The starting design is a 77-residue helical minibinder that lays its third and fourth helices against a beta-1,3-N-acetylglucosaminyltransferase family protein from the PACMAD clade of grasses. All structures and outcomes here are computed, and none has been tested by experiment.

Target, possibly a single domain of the protein: METLKMVKNIALLLLLFSNSNPGNAAGACSLSDLAVTQAAVPSKANVYAVTVENRCICTQANVKLACDGFSSSVAVDPGVLSVDGKLCTLNGGRPIGMGPEYAVKFSYASPSQFAFKPVSSSIACS

Starting design: PSREALAAELERLFRRGERERIRRFFRRLGLDVAAMDDQYDFIRSRNDDPEKAARLFRYFAERALEREEARRRRRAQ

Predicted starting complex, target first:
Amino acid sequence: METLKMVKNIALLLLLFSNSNPGNAAGACSLSDLAVTQAAVPSKANVYAVTVENRCICTQANVKLACDGFSSSVAVDPGVLSVDGKLCTLNGGRPIGMGPEYAVKFSYASPSQFAFKPVSSSIACS
Amino acid sequence: PSREALAAELERLFRRGERERIRRFFRRLGLDVAAMDDQYDFIRSRNDDPEKAARLFRYFAERALEREEARRRRRAQ
């Protein structure tokens, strides 16, 4: 009973603030919510498995990663990662949903690792 | 109600296709309605298996509740 009254009072208060706060931005998603992790593949020299996970509650699309000087001795599906000058387009620019189920994964082969730092995205919180 | 109870109720509403009730629920709790509409459409468009779609929506709901709980905690400090 106390929790129900508390939820009702909080909802009423937030309703009043929502009506009077037209400048409230959508959630606090940012480019830093794109988590790039990678690991060496144990059975294959110079091969790295990369995972890009969106940890924001809103989808992110048109994701560009820094990839200056990137090359791979094994092919990477261009629909997953494609090179455009010093930037790489991830997932063909298609939206990446929240969480590990929608994470984008690829592998590459190179004598050195590439960081693939996120550079830009379109965040779908209207 | 606990985060688990709220997430379970939101998952149940998702299974029943009650999008407007989910939207009202989000509004009452101060959750991000735009994020909910985005995730609802994304999950529905990508998953034909209703059990999997419901689990993914519940995962999203739990993350949304966690973010709001953290936001309220920061305000209380």

On binder helix 3, A35 rests against target I57, Q39 hydrogen-bonds to the I57 backbone, and D38 bonds to T59. Binder F42 lies among target T59, P95, G97 and Y102, and N47, in the following loop, bonds to Y102. Helix 4 covers target I57, M98, P100 and E101, with a salt bridge from K52 to E101. Each design modifies the best so far, called the incumbent, and mutations always refer to the binder.

D38N+K52N removes the charges from the residue that bonds to target T59 and the lysine that pairs with E101. The design scores far below the incumbent and is dropped. No reliable binding mode emerges. Asparagine accepts hydrogen bonds less strongly than aspartate and cannot form a salt bridge, so either mutation could be responsible.

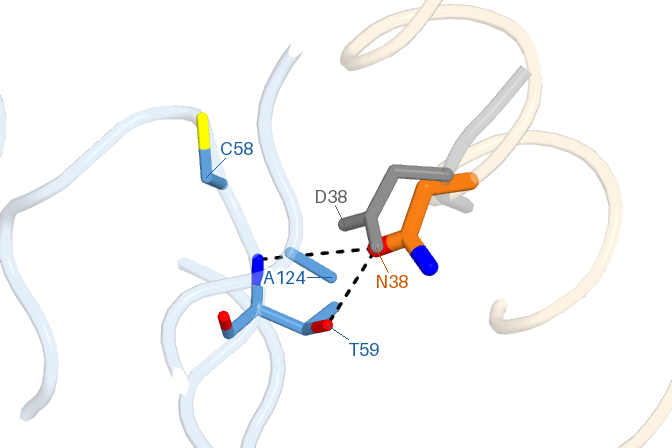
D38N near target C58, T59 and A124, with the old side chain in gray, the new one in orange and target residues in blue. Here and below, any dashes link polar atoms that lie close in one sampled model; the description keeps to bonds found in a majority of the models.

D38E+R72Y lengthens the acid at target T59 and replaces an arginine with no lasting target contact. Predicted affinity is lower, and the starting design stays. E38 keeps the bonds to T59 and reaches A124, while the binder shifts and Y72 meets target F17. The longer acid may fit less well despite these added contacts, but its effect cannot be separated from the tyrosine's.

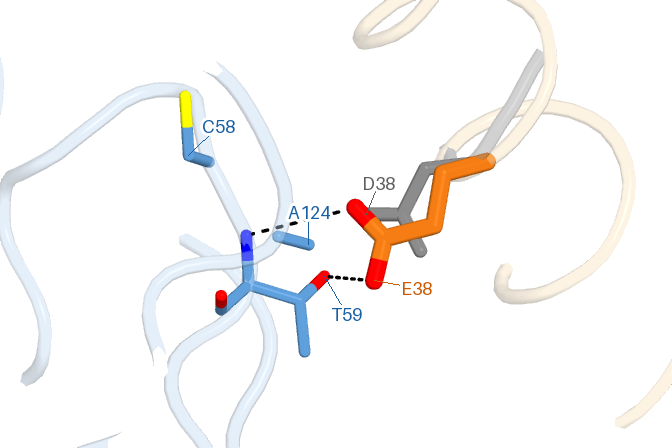
D38E beside target C58, T59 and A124.

L10A+N47D+R67Y alters a leucine away from the interface, the asparagine bonded to target Y102, and an arginine lying against I57. The combination is predicted to improve binding and becomes the incumbent. In an adjusted pose, Y67 lies against target G27 and hydrogen-bonds to the backbone of G27 and A28. D47 keeps the bond to Y102, binder I43 now touches that ring, and A10 makes no contact. A tyrosine plausibly suits the exposed backbone of a loop of small residues, though no mutation is tested alone.

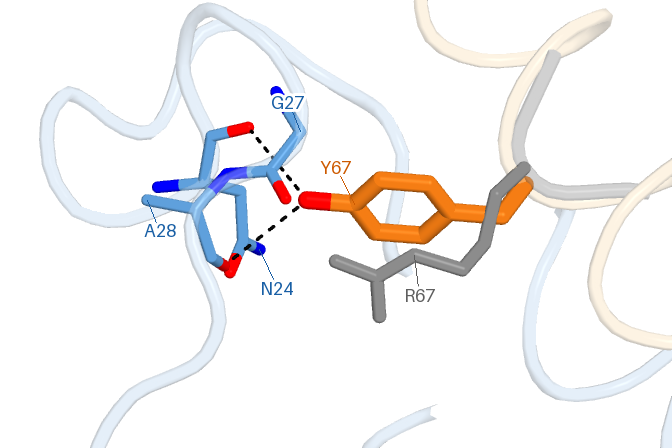
R67Y with target N24, G27 and A28.

Q39N shortens a glutamine that, in the new incumbent, only grazes target I57, C58, T59, G97 and M98. It scores above the incumbent and is carried forward. The binder resettles, and N39 restores the hydrogen bond to the I57 backbone. The shorter, less flexible amide probably matches the distance across this gap better.

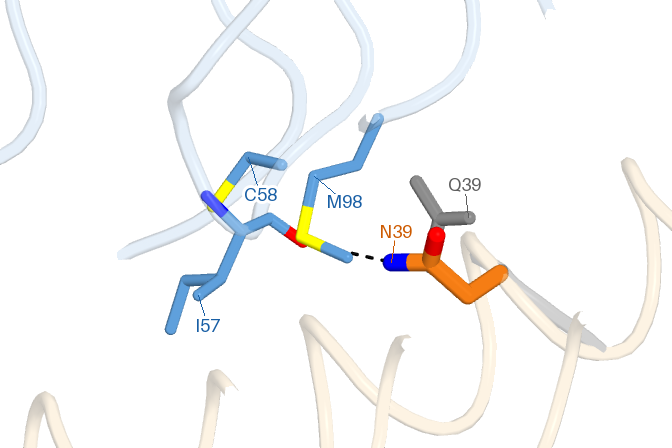
Q39N among target I57, C58 and M98.

P1V+S2M+L29M changes the amino terminus and a helix 2 leucine, none in steady contact with the target. These mutations are predicted to impair binding and are discarded. The pose moves, but the new residues make no lasting contact either, so the contacts leave the loss unexplained.

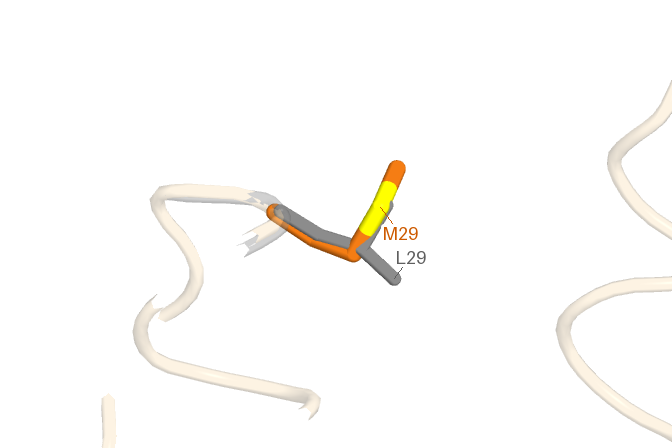
L29M, with no target residue near enough to draw.

E69D shortens a helix 4 acid that has no stable target partner. Predicted affinity is essentially unchanged, and the incumbent stays. D69 also finds no partner. Binder Y67 loses its bond to the target G27 backbone, which suggests that this bond contributes little.

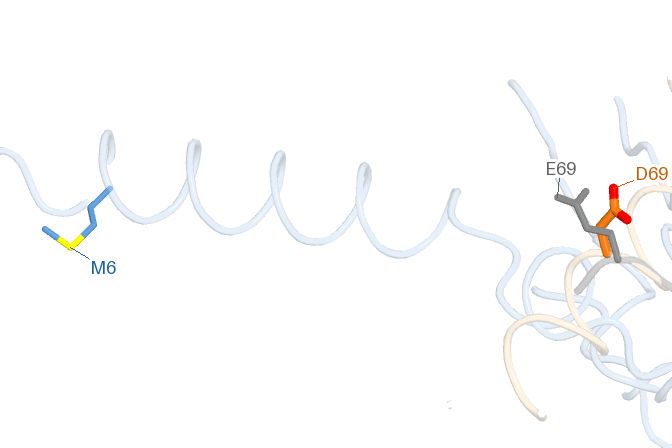
E69D and target M6.

S2N+L56V+A70Y combines two positions outside the interface with a leucine that rests against target E101 and Y102. The design scores far below the incumbent and is set aside. V56 touches the same residues, but the binder shifts. Its K52 loses the salt bridge to E101, which R55 takes up, and Y67 loses its bond to G27 and its contact with A28. Valine, shorter and less suited to a helix, may disturb the seating of helix 4, although the other mutations could contribute.

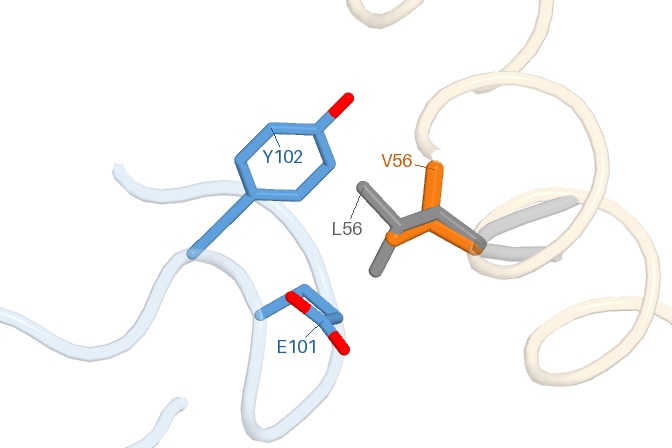
L56V against target E101 and Y102.

R3Y+I43S replaces an arginine with no steady contact and the isoleucine that touches target Y102. Predicted affinity is much lower, and neither mutation is kept. The complex cannot be modelled with confidence. The loss of a nonpolar surface against the Y102 ring is the likelier cause, though it is not isolated.

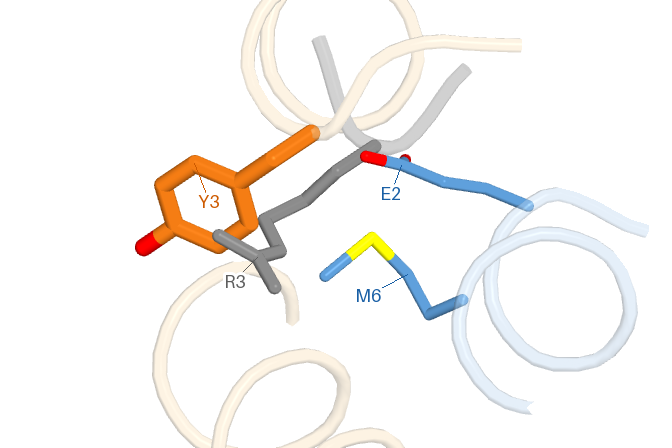
R3Y with target E2 and M6.

R3Q+A35E changes the same arginine along with the alanine that sits against target I57. The pair is predicted to impair binding severely and is rejected. The binder finds no dependable placement. Glutamate would plausibly crowd I57 and bring a charge to a nonpolar surface.

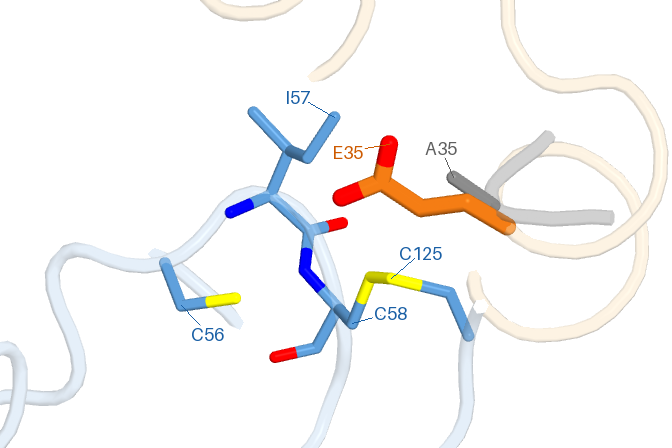
A35E among target C56, I57, C58 and C125.

A64D puts an acid in place of an alanine that just brushes target I57. This design scores far below the incumbent, which stands. The bound arrangement becomes uncertain. A carboxylate beside I57 probably gives up water without gaining a partner, and aspartate may also weaken helix 4.

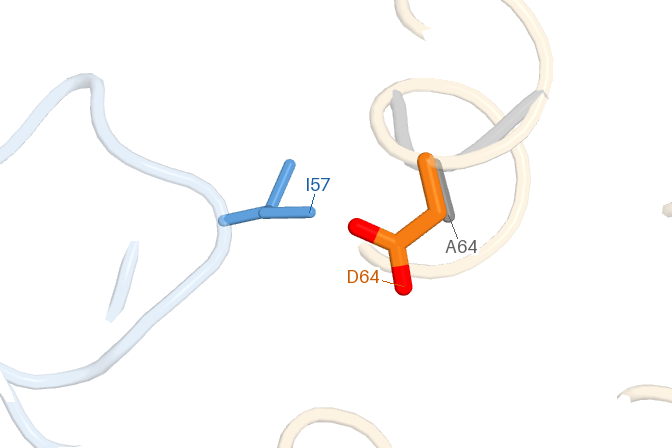
A64D next to target I57.

L6F+A70E alters two residues that stay clear of the target. It scores about level with the incumbent and is not adopted. Neither new side chain engages the target, which probably explains the tolerance, and the only added contact is between binder K52 and its existing partner E101.

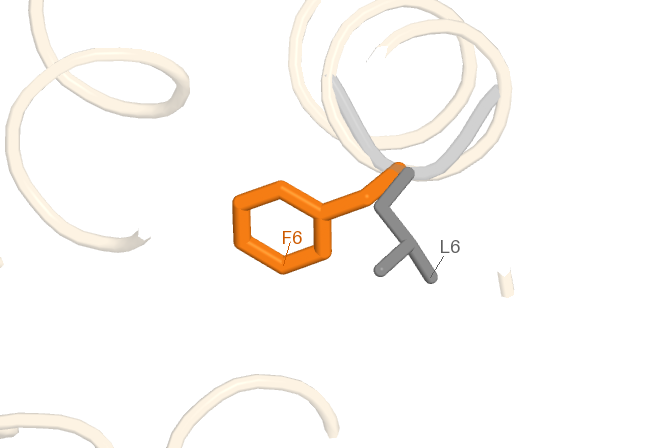
L6F, with no target residue within drawing distance.

R3Q now appears alone, at a position without a steady target contact. Predicted affinity hardly moves, and the incumbent remains. Q3 makes no contact either. This result points to A35E as the cause of the large loss with R3Q+A35E.

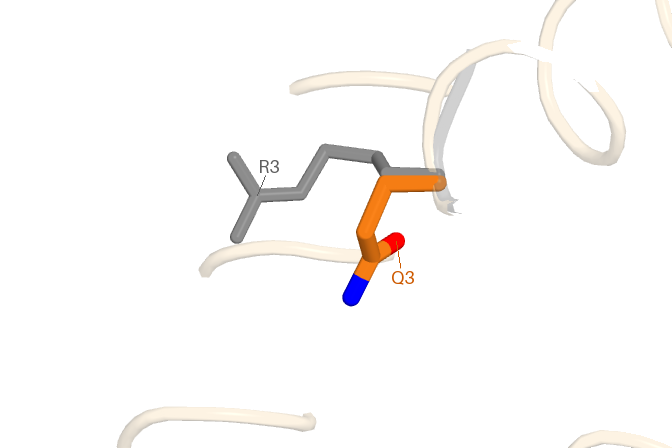
R3Q, with no target residue nearby.

L65F+R73Y places aromatic rings at two helix 4 positions that lack lasting target contacts. The design scores about the same and is not kept. The pose shifts, but neither ring settles against the target, so the added surface apparently goes unused.

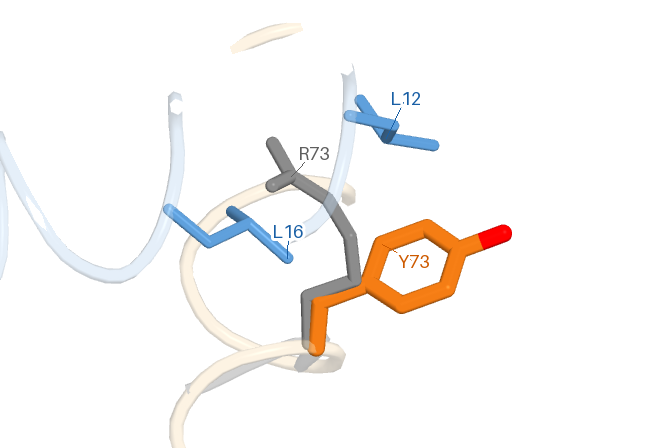
R73Y with target L12 and L16.

A34S+R73L changes an alanine that skims target S126 and the same free arginine. No real change in binding is predicted, so the incumbent holds. S34 only brushes C125 and S126, and L73 stays unengaged. Binder Y67 trades its bond to G27 for one to the A25 backbone and touches A25, suggesting that this target loop offers interchangeable partners.

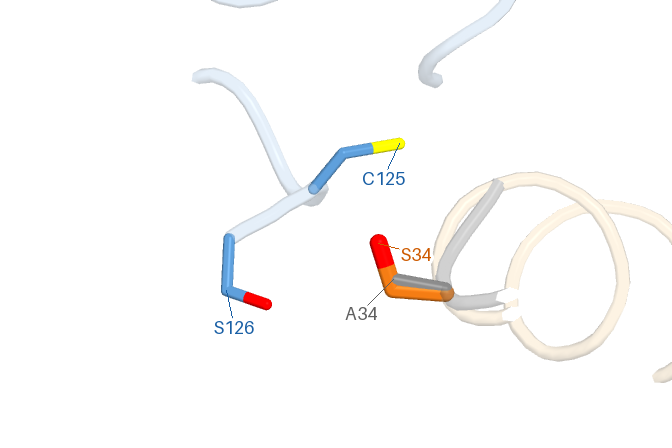
A34S beside target C125 and S126.

D32N+R46N neutralizes an aspartate lightly touching target S126 and an arginine lightly touching P95 and Y102. Predicted affinity is higher, and this design becomes the incumbent. The pose shifts, leaving N32 just within reach of I57 and C125, and N46 of Y102. Binder D47 now rests against Y102 as well as bonding to it, while Y67 loses its bond to G27. Removing unpaired charges from the rim may allow a closer fit, but the credit cannot be divided.

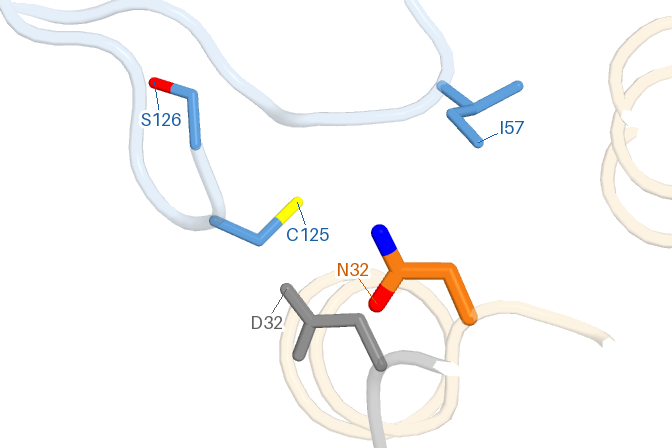
D32N near target I57, C125 and S126.

A35V+D47E+R74Y enlarges the alanine against target I57, lengthens the acid at Y102, and replaces an arginine that grazes N19. It scores far below the incumbent and is dropped. V35 touches I57 and C125, and Y74 reaches A25 and A26, but the binder moves and D38 loses its close contact and backbone bond with T59. E47 still holds Y102 but approaches the like charge of target E101. Valine may prop helix 3 away from the target, and repulsion may add to the cost.

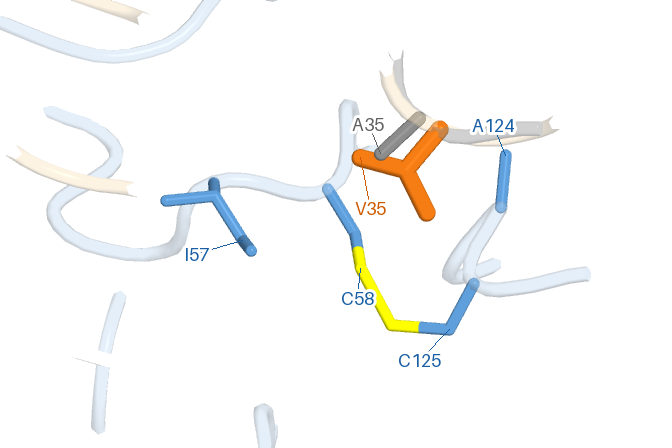
A35V among target I57, C58, A124 and C125.

A35R+D47Y+R74I revisits those positions, next to target I57, Y102 and N19 respectively. The set is predicted to impair binding greatly, and the incumbent is retained. No trustworthy complex results. Crowding by R35 would fit the losses in the other designs that enlarge A35, although Y47 also removes the carboxylate that bonds to Y102.

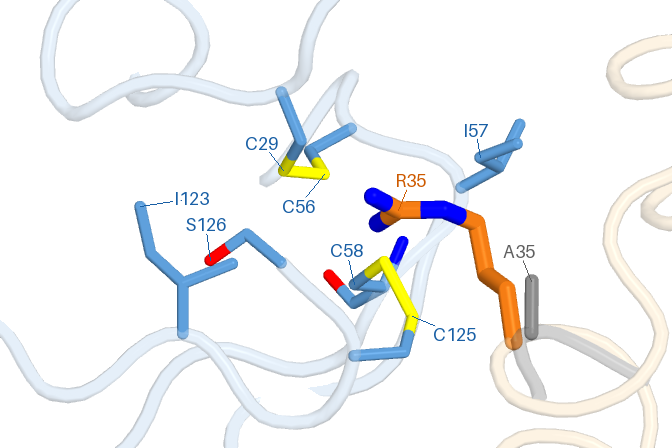
A35R with target C56, I57, C58 and C125.

The best design overall carries L10A+D32N+Q39N+R46N+N47D+R67Y. It scores far above the starting design, and its interface is predicted with confidence.

Final design: PSREALAAEAERLFRRGERERIRRFFRRLGLNVAAMDDNYDFIRSNDDDPEKAARLFRYFAERALEYEEARRRRRAQ

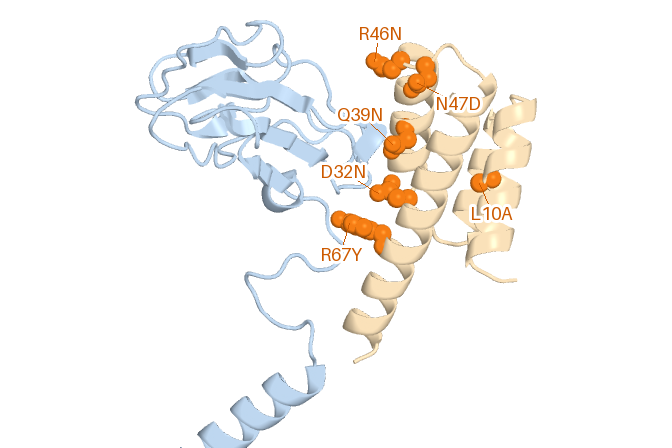
The final complex, with the target in pale blue, the binder in pale orange and the side chains that differ from the start as orange spheres.

Around target I57, the predictions favor small nonpolar residues at binder positions 35 and 64, with a short amide at 39 to bond to the backbone. They favor keeping D38 at target T59, and I43, L56 and a short acid at 47 around Y102, with K52 pairing with E101, though these preferences come from combined mutations. The best design also has Y67 against target G27 and I57, and neutral amides at 32 and 46. Binder F42 spans target T59, P95 to G97 and Y102, while Y59, F60 and R63 cover P100, I57 and M98; these four carry much of the modelled interface but are never varied. The predictions argue against bulk or charge beside I57, a longer acid near E101, and smaller side chains at 43 and 56. Adding aromatic rings away from the main site brings no predicted gain in these designs.